Shaping a nanobody against a YozE SAM-like domain

A tryptophan set among aspartates and small residues is the landmark of this site on the target, a YozE SAM-like domain-containing protein from Sphingomonadales. The binder is a nanobody. All structures and binding effects described here come from computer prediction, and none from a laboratory measurement.

Target sequence: MAFGRWLLAQRDRGDWIDGIADAARADRTFPKEGNPEAVRAHLRKQQADGDAFQAIDDAESDWQNYLR

Starting nanobody: QVQLVETGGGLVQAGGSLRLSCAASGSTSSIKIMGWFRQAPGKEREFVATIFRNFDYTYYADSVKGRFTISRDNGKNMVYLQMHSLKPEDTAIYYCAAGLGRRFLREEDYNYWGQGTQVTVSS

Folding the sequences together gives this model.
Amino acid sequence: MAFGRWLLAQRDRGDWIDGIADAARADRTFPKEGNPEAVRAHLRKQQADGDAFQAIDDAESDWQNYLR
Amino acid sequence: QVQLVETGGGLVQAGGSLRLSCAASGSTSSIKIMGWFRQAPGKEREFVATIFRNFDYTYYADSVKGRFTISRDNGKNMVYLQMHSLKPEDTAIYYCAAGLGRRFLREEDYNYWGQGTQVTVSS
Repeated sequence: MAFGRWLLAQRDRGDWIDGIADAARADRTFPKEGNPEAVRAHLRKQQADGDAFQAIDDAESDWQNYLR
Repeated sequence: QVQLVETGGGLVQAGGSLRLSCAASGSTSSIKIMGWFRQAPGKEREFVATIFRNFDYTYYADSVKGRFTISRDNGKNMVYLQMHSLKPEDTAIYYCAAGLGRRFLREEDYNYWGQGTQVTVSS
């Protein structure tokens, strides 16, 4: 499963990944088939806060554990 | 070191409204989350709501969704809990809490705690 699609499915985790997943679901331009770098590039275009990028780092780590 | 001070508690009739405030002072730059917990007599302290300091996300316990709204004013280091449609079951000591991490549902996710403010809802 692509990282973008995996992130769109995240909810009720109790951590800040919930926040970036909610934002992604509300964003019609979100790169659903993107890898983690595509998502970061998207967030850079939106001038996202540094905490959003740290949340993506956590999400990438969890996604990689999901794929193993 | 962070200090948290709650204000705005009191006695209110069922169906009423109340607004709690939490002022943070001290070394507040590392705070990532602020939230509210509550403890009713004879019960464990339970999560109510949380807000992130630096991006737009709020989370509510199911028992308060649609009735309570958490908000913040980062310039004043304030967090607020607006409570509407209050029920006797909302009677509790309400605690403001601040966390340095990225998890928010449990007491251990929060590093600093206020002394609490009493909210009493009469029928």

Residues are numbered sequentially along each chain, without an antibody numbering scheme. At the start, binder F52 and F55 in CDR2 and R102 in CDR3 gather around the tryptophan, target W16. CDR3 also forms backbone hydrogen bonds with target G14 and W16, while binder K32 and N54 engage target D51. Every substitution is in the binder, and each mutant is compared with the parent, the best design up to that point.

Q: What does Y57H do in CDR2?

A: The mutant underperforms in silico, so Y57 stays. The tyrosine lies against target D18, G19 and D22. Histidine keeps those contacts and adds a hydrogen bond to D22, which suggests that the new bond does not make up for a smaller, more polar ring on this stretch of helix.

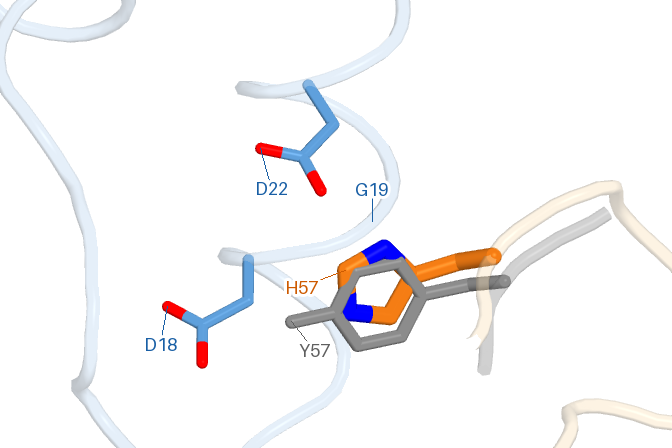
Y57H beside target D18, G19 and D22, with the old side chain in gray, the new one in orange and target residues in blue. These views use one predicted model apiece and draw its polar contacts as dashes; some don't hold up in repeat predictions, and the text doesn't count them.

Q: How does F104Y in CDR3 fare?

A: Computed binding goes up, and this mutant becomes the parent. Like phenylalanine, tyrosine rests on target G14 and D15 and makes a backbone hydrogen bond with G14. It also reaches target D18 and hydrogen bonds to it. The added hydroxyl, a good donor for a carboxylate, probably explains the gain.

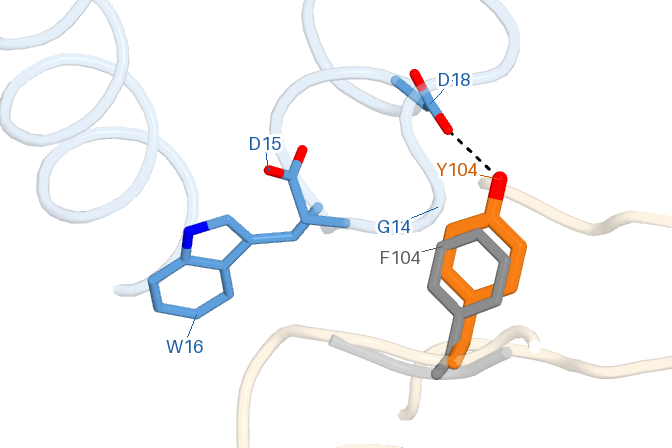
F104Y with target G14, D15, W16 and D18.

Q: What follows from F55I in CDR2?

A: The modelled interface improves, and I55 is carried forward. In the parent, phenylalanine contacts target W16 and D51. Isoleucine touches both, along with target G19 and A52. Its branched aliphatic shape may fit the space beside these small residues better than a flat ring does.

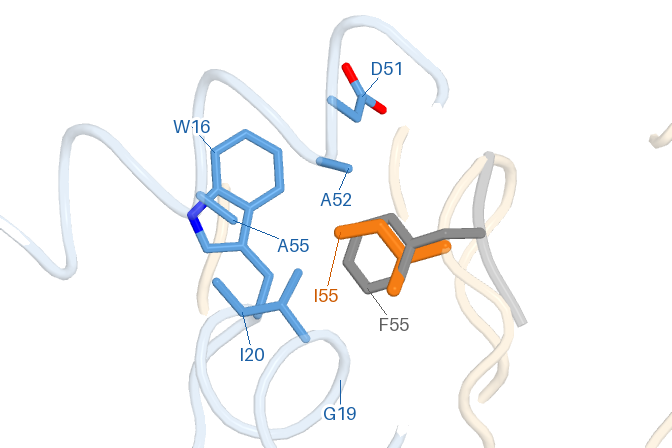
F55I among target W16, G19, I20, D51, A52 and A55.

Q: What is the effect of K32R in CDR1?

A: Predicted binding is about the same, and the parent keeps K32. Both lysine and arginine lean on target W16 and form a salt bridge with target D51, so either long, positive side chain appears to serve.

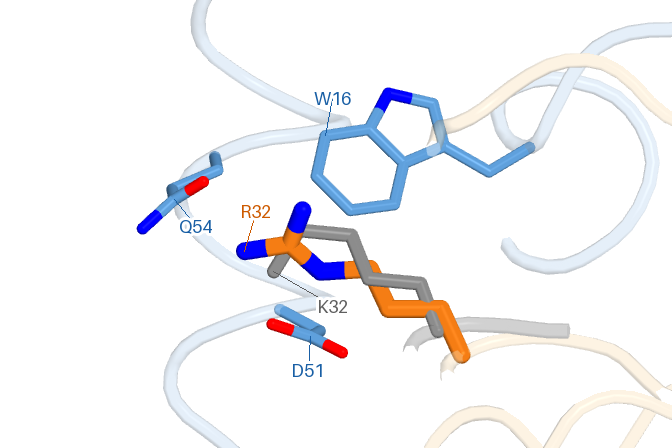
K32R with target W16, D51 and Q54.

Q: What happens with Y57W?

A: This mutant is expected to be a weaker binder and is set aside. Tryptophan keeps tyrosine's contact with target G19 but leaves D18 and D22 for target W16, I20, A52 and A55. Its neighbors change too: binder K32 and I55 lose touch with W16, although I55 and Y59 gain contacts elsewhere. The larger ring seems to intrude on space that other binder residues were using.

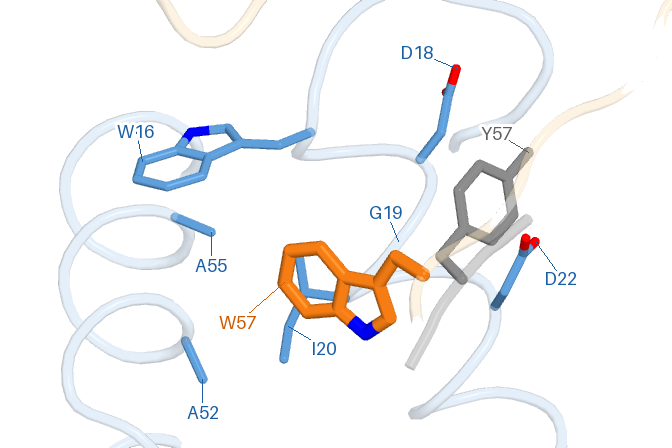
Y57W with target W16, D18, G19, I20, D22, A52 and A55.

Q: How does Y104K compare with the parent?

A: Computed binding goes down sharply, and Y104 stays. Lysine retains the backbone bond to target G14 and forms a salt bridge with target D18, but loses tyrosine's close fit against D15 and D18. Elsewhere, binder K32 comes away from target W16. A flexible side chain may gain little from an exposed charge pair, even on so acidic a surface.

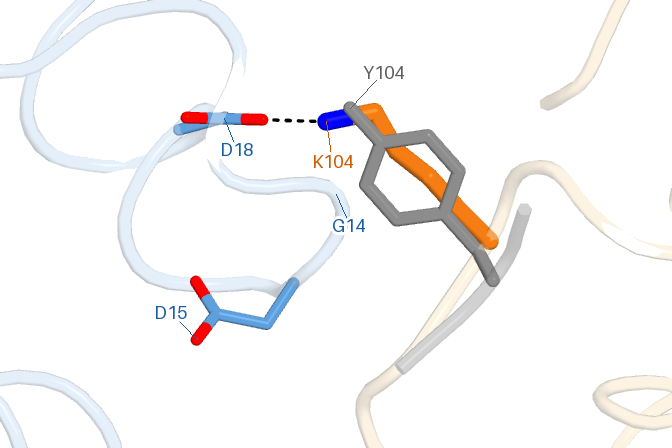
Y104K beside target G14, D15 and D18.

Q: What does F52G do in CDR2?

A: The modelled interface deteriorates greatly, so F52 is retained. Phenylalanine sits against target W16, whereas glycine has no lasting contact with the target. Binder Y57 now meets W16 and gives up target D18 and D22. Removing the ring probably leaves a gap that this shift cannot repair.

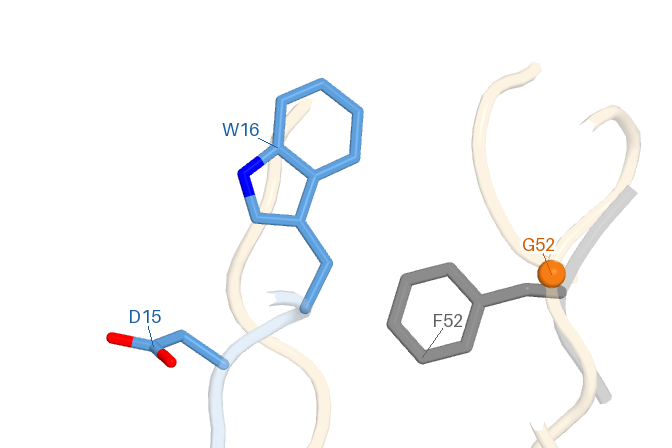
F52G with target D15 and W16.

Q: What comes of R102P+Y104V in CDR3?

A: The double mutant outperforms the parent in silico and replaces it. Proline keeps arginine's contact and backbone hydrogen bond with target W16 but loses the salt bridge to target D58. Valine keeps the backbone bond to target G14 while giving up tyrosine's other contacts, including the hydrogen bond to target D18. Meanwhile, binder Y59 gains contact with G14 and a hydrogen bond to the backbone of target D15, and binder K32 settles against target D51. Proline may stiffen the loop and valine may make room for Y59, but neither substitution can be credited alone.

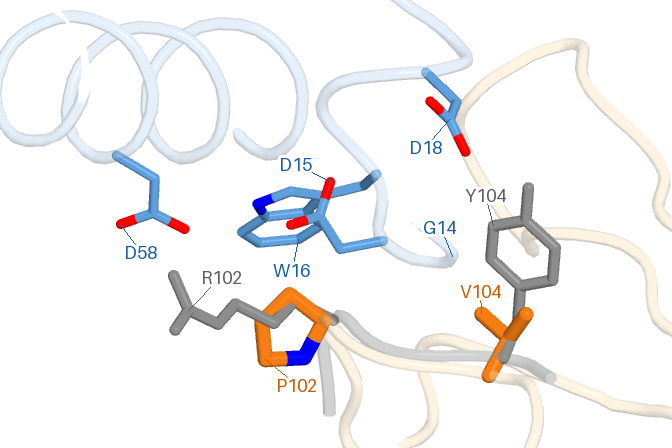
R102P+Y104V with target G14, D15, W16, D18 and D58.

Q: How does S30G+F52Y fare?

A: Computed binding holds roughly level, and neither substitution is adopted. Position 30 in CDR1 makes no persistent target contact as serine or glycine. Tyrosine at 52 preserves the ring contact with target W16 and adds a hydrogen bond to its backbone. It appears tolerated, though the extra bond brings no clear benefit in this pairing.

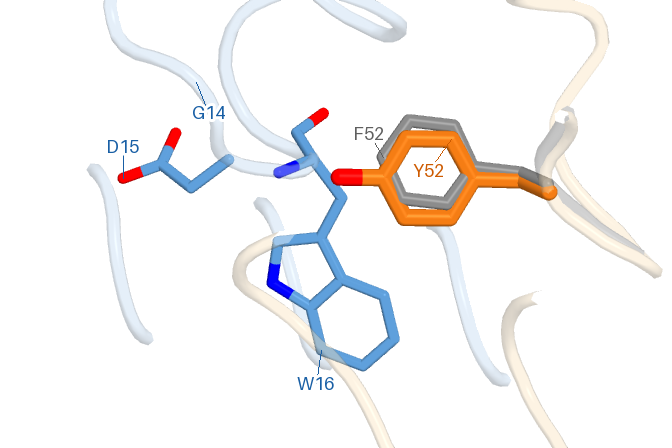
F52Y beside target G14, D15 and W16.

Q: What is the result of Y57F?

A: The mutant performs much like the parent in silico, and Y57 remains. Phenylalanine covers target D18, G19 and D22 just as tyrosine does. Taken with the histidine and tryptophan mutants, this suggests that the six-membered ring supplies the fit and the hydroxyl matters little.

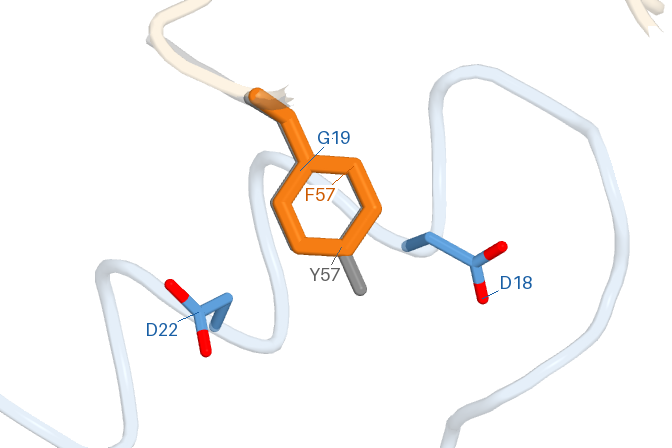
Y57F against target D18, G19 and D22.

Q: What happens with I55N?

A: It is expected to be a much weaker binder, so I55 stays. Isoleucine contacts target W16, G19 and D51, while asparagine only grazes G19. The two are broadly similar in size, but a polar amide is probably a poor replacement for hydrocarbon beside the tryptophan.

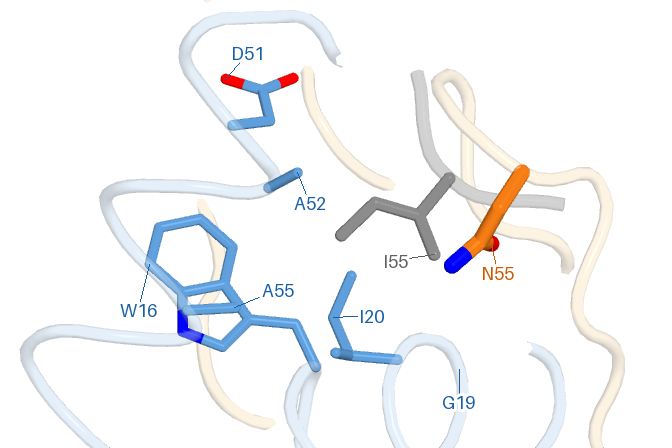
I55N among target W16, G19, I20, D51, A52 and A55.

Q: What does I55L+L105S do?

A: The modelled interface deteriorates, and the parent stands. Leucine at 55 still meets target W16 and D51 but trades G19 for A52. In CDR3, L105 rests on target G14, which serine scarcely reaches. The altered branching at 55, the lost nonpolar contact at 105, or both could be responsible.

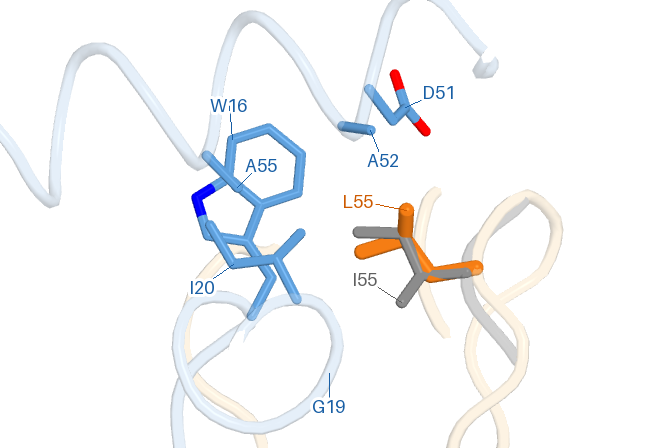
I55L with target W16, G19, I20, D51, A52 and A55.

Q: How does I55T+Y59R in CDR2 compare?

A: It underperforms badly in silico and is dropped. In the parent, I55 contacts target W16, G19 and D51, while Y59 engages target G14, D15 and D18. The mutant cannot be placed reliably on the target, so its contacts offer no explanation and the loss cannot be divided between the substitutions.

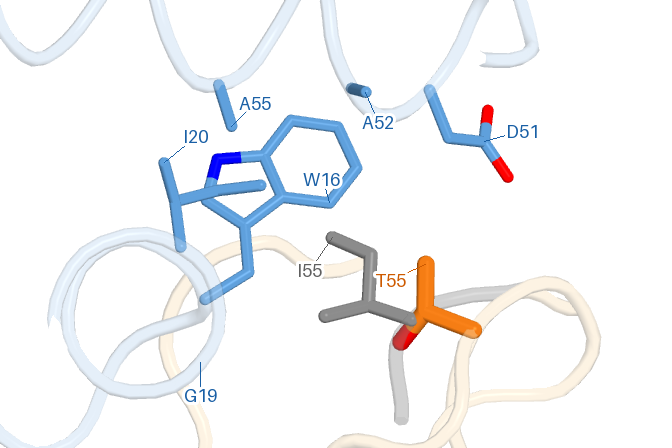
I55T with target W16, G19, I20, D51, A52 and A55.

Q: What follows from R103S in CDR3?

A: Computed binding goes down steeply, and R103 is kept. Arginine and serine alike only brush target G14 and D15, so the contacts do not explain the result. Arginine might support the loop's shape or provide longer-range attraction to the acidic target.

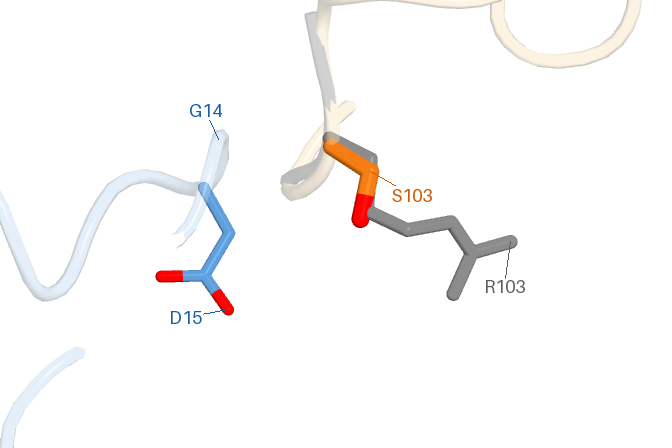
R103S near target G14 and D15.

Q: What is the effect of F52M?

A: The mutant is expected to be a far weaker binder, and F52 stays. Methionine still touches target W16, but the surrounding contacts change. Binder Y59 loses target G14 and its bond to the D15 backbone, while binder Y57 leaves target D22 and gains a hydrogen bond to D18. A rigid aromatic ring at 52 may both fit the tryptophan and hold these neighbors in place, consistent with the glycine and tyrosine results.

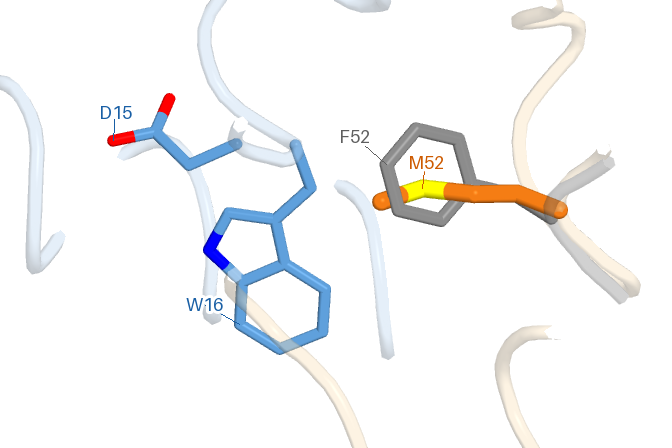
F52M beside target D15 and W16.

Q: How does Y59R fare by itself?

A: The modelled interface deteriorates severely, so Y59 is retained. Tyrosine lies against target G14 and D18 and hydrogen bonds to D18 and the backbone of D15. Arginine replaces all of this with a salt bridge to D18, apparently a poor exchange for a fitted ring and hydroxyl. This substitution could therefore account for much of the loss in I55T+Y59R, though threonine's share remains unknown.

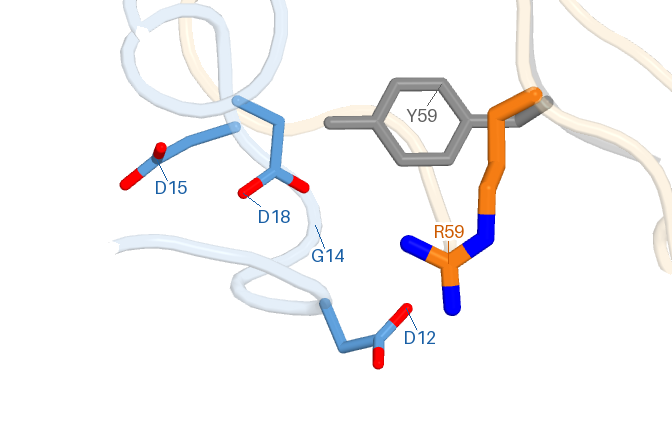
Y59R with target D12, G14, D15 and D18.

Q: What comes of I55V?

A: The mutant underperforms by a wide margin in silico, and I55 stays. Valine keeps the contact with target G19 but no longer reaches target W16 or D51. It is just one carbon smaller than isoleucine, which suggests that this position needs reach as well as nonpolar character.

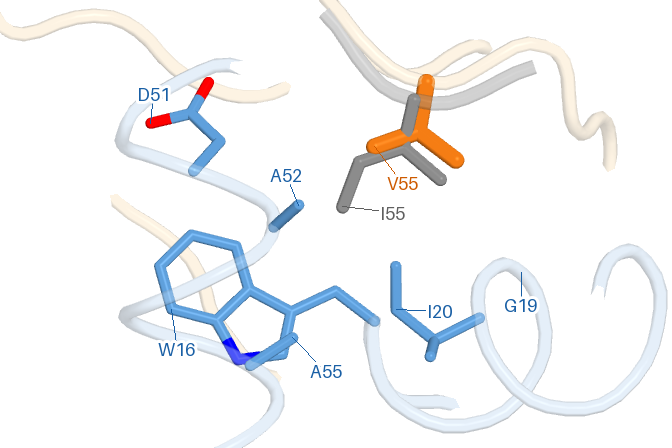
I55V among target W16, G19, I20, D51, A52 and A55.

The best design overall is the parent that emerges from R102P+Y104V. Relative to the starting nanobody it carries F55I+R102P+F104V, and it is expected to be a much stronger binder, with a confidently predicted interface.

Final sequence: QVQLVETGGGLVQAGGSLRLSCAASGSTSSIKIMGWFRQAPGKEREFVATIFRNIDYTYYADSVKGRFTISRDNGKNMVYLQMHSLKPEDTAIYYCAAGLGPRVLREEDYNYWGQGTQVTVSS

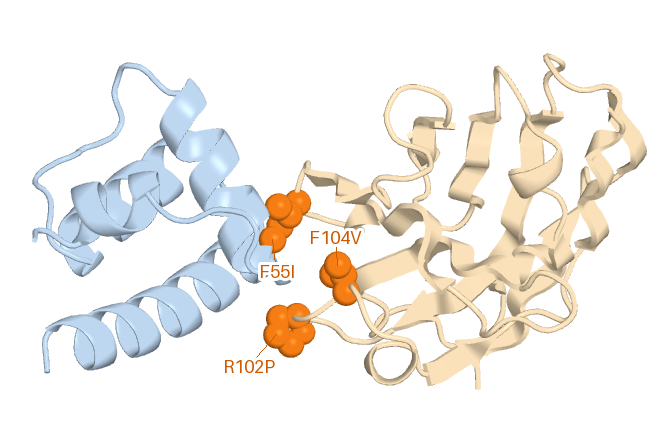
The whole final complex, with the target in pale blue, the binder in pale orange and side chains that differ from the start as orange spheres.

The predictions favor a binder that fits closely around target W16 and the neighboring glycines. In CDR2, that means phenylalanine or possibly tyrosine at 52, isoleucine at 55, tyrosine or phenylalanine at 57, and tyrosine at 59. In CDR3, they favor P102 together with V104, holding backbone hydrogen bonds to target W16 and G14, with R103 retained and, less certainly, L105. Target D51 is served by binder N54 and by lysine or arginine at 32.

The predictions argue against a shorter or polar side chain at binder position 55, loss of the ring at 52, and histidine or tryptophan at 57. Although the site is acidic, they also disfavor trading tyrosine for arginine at 59 or lysine at 104, where a new salt bridge comes at the cost of close surface contact.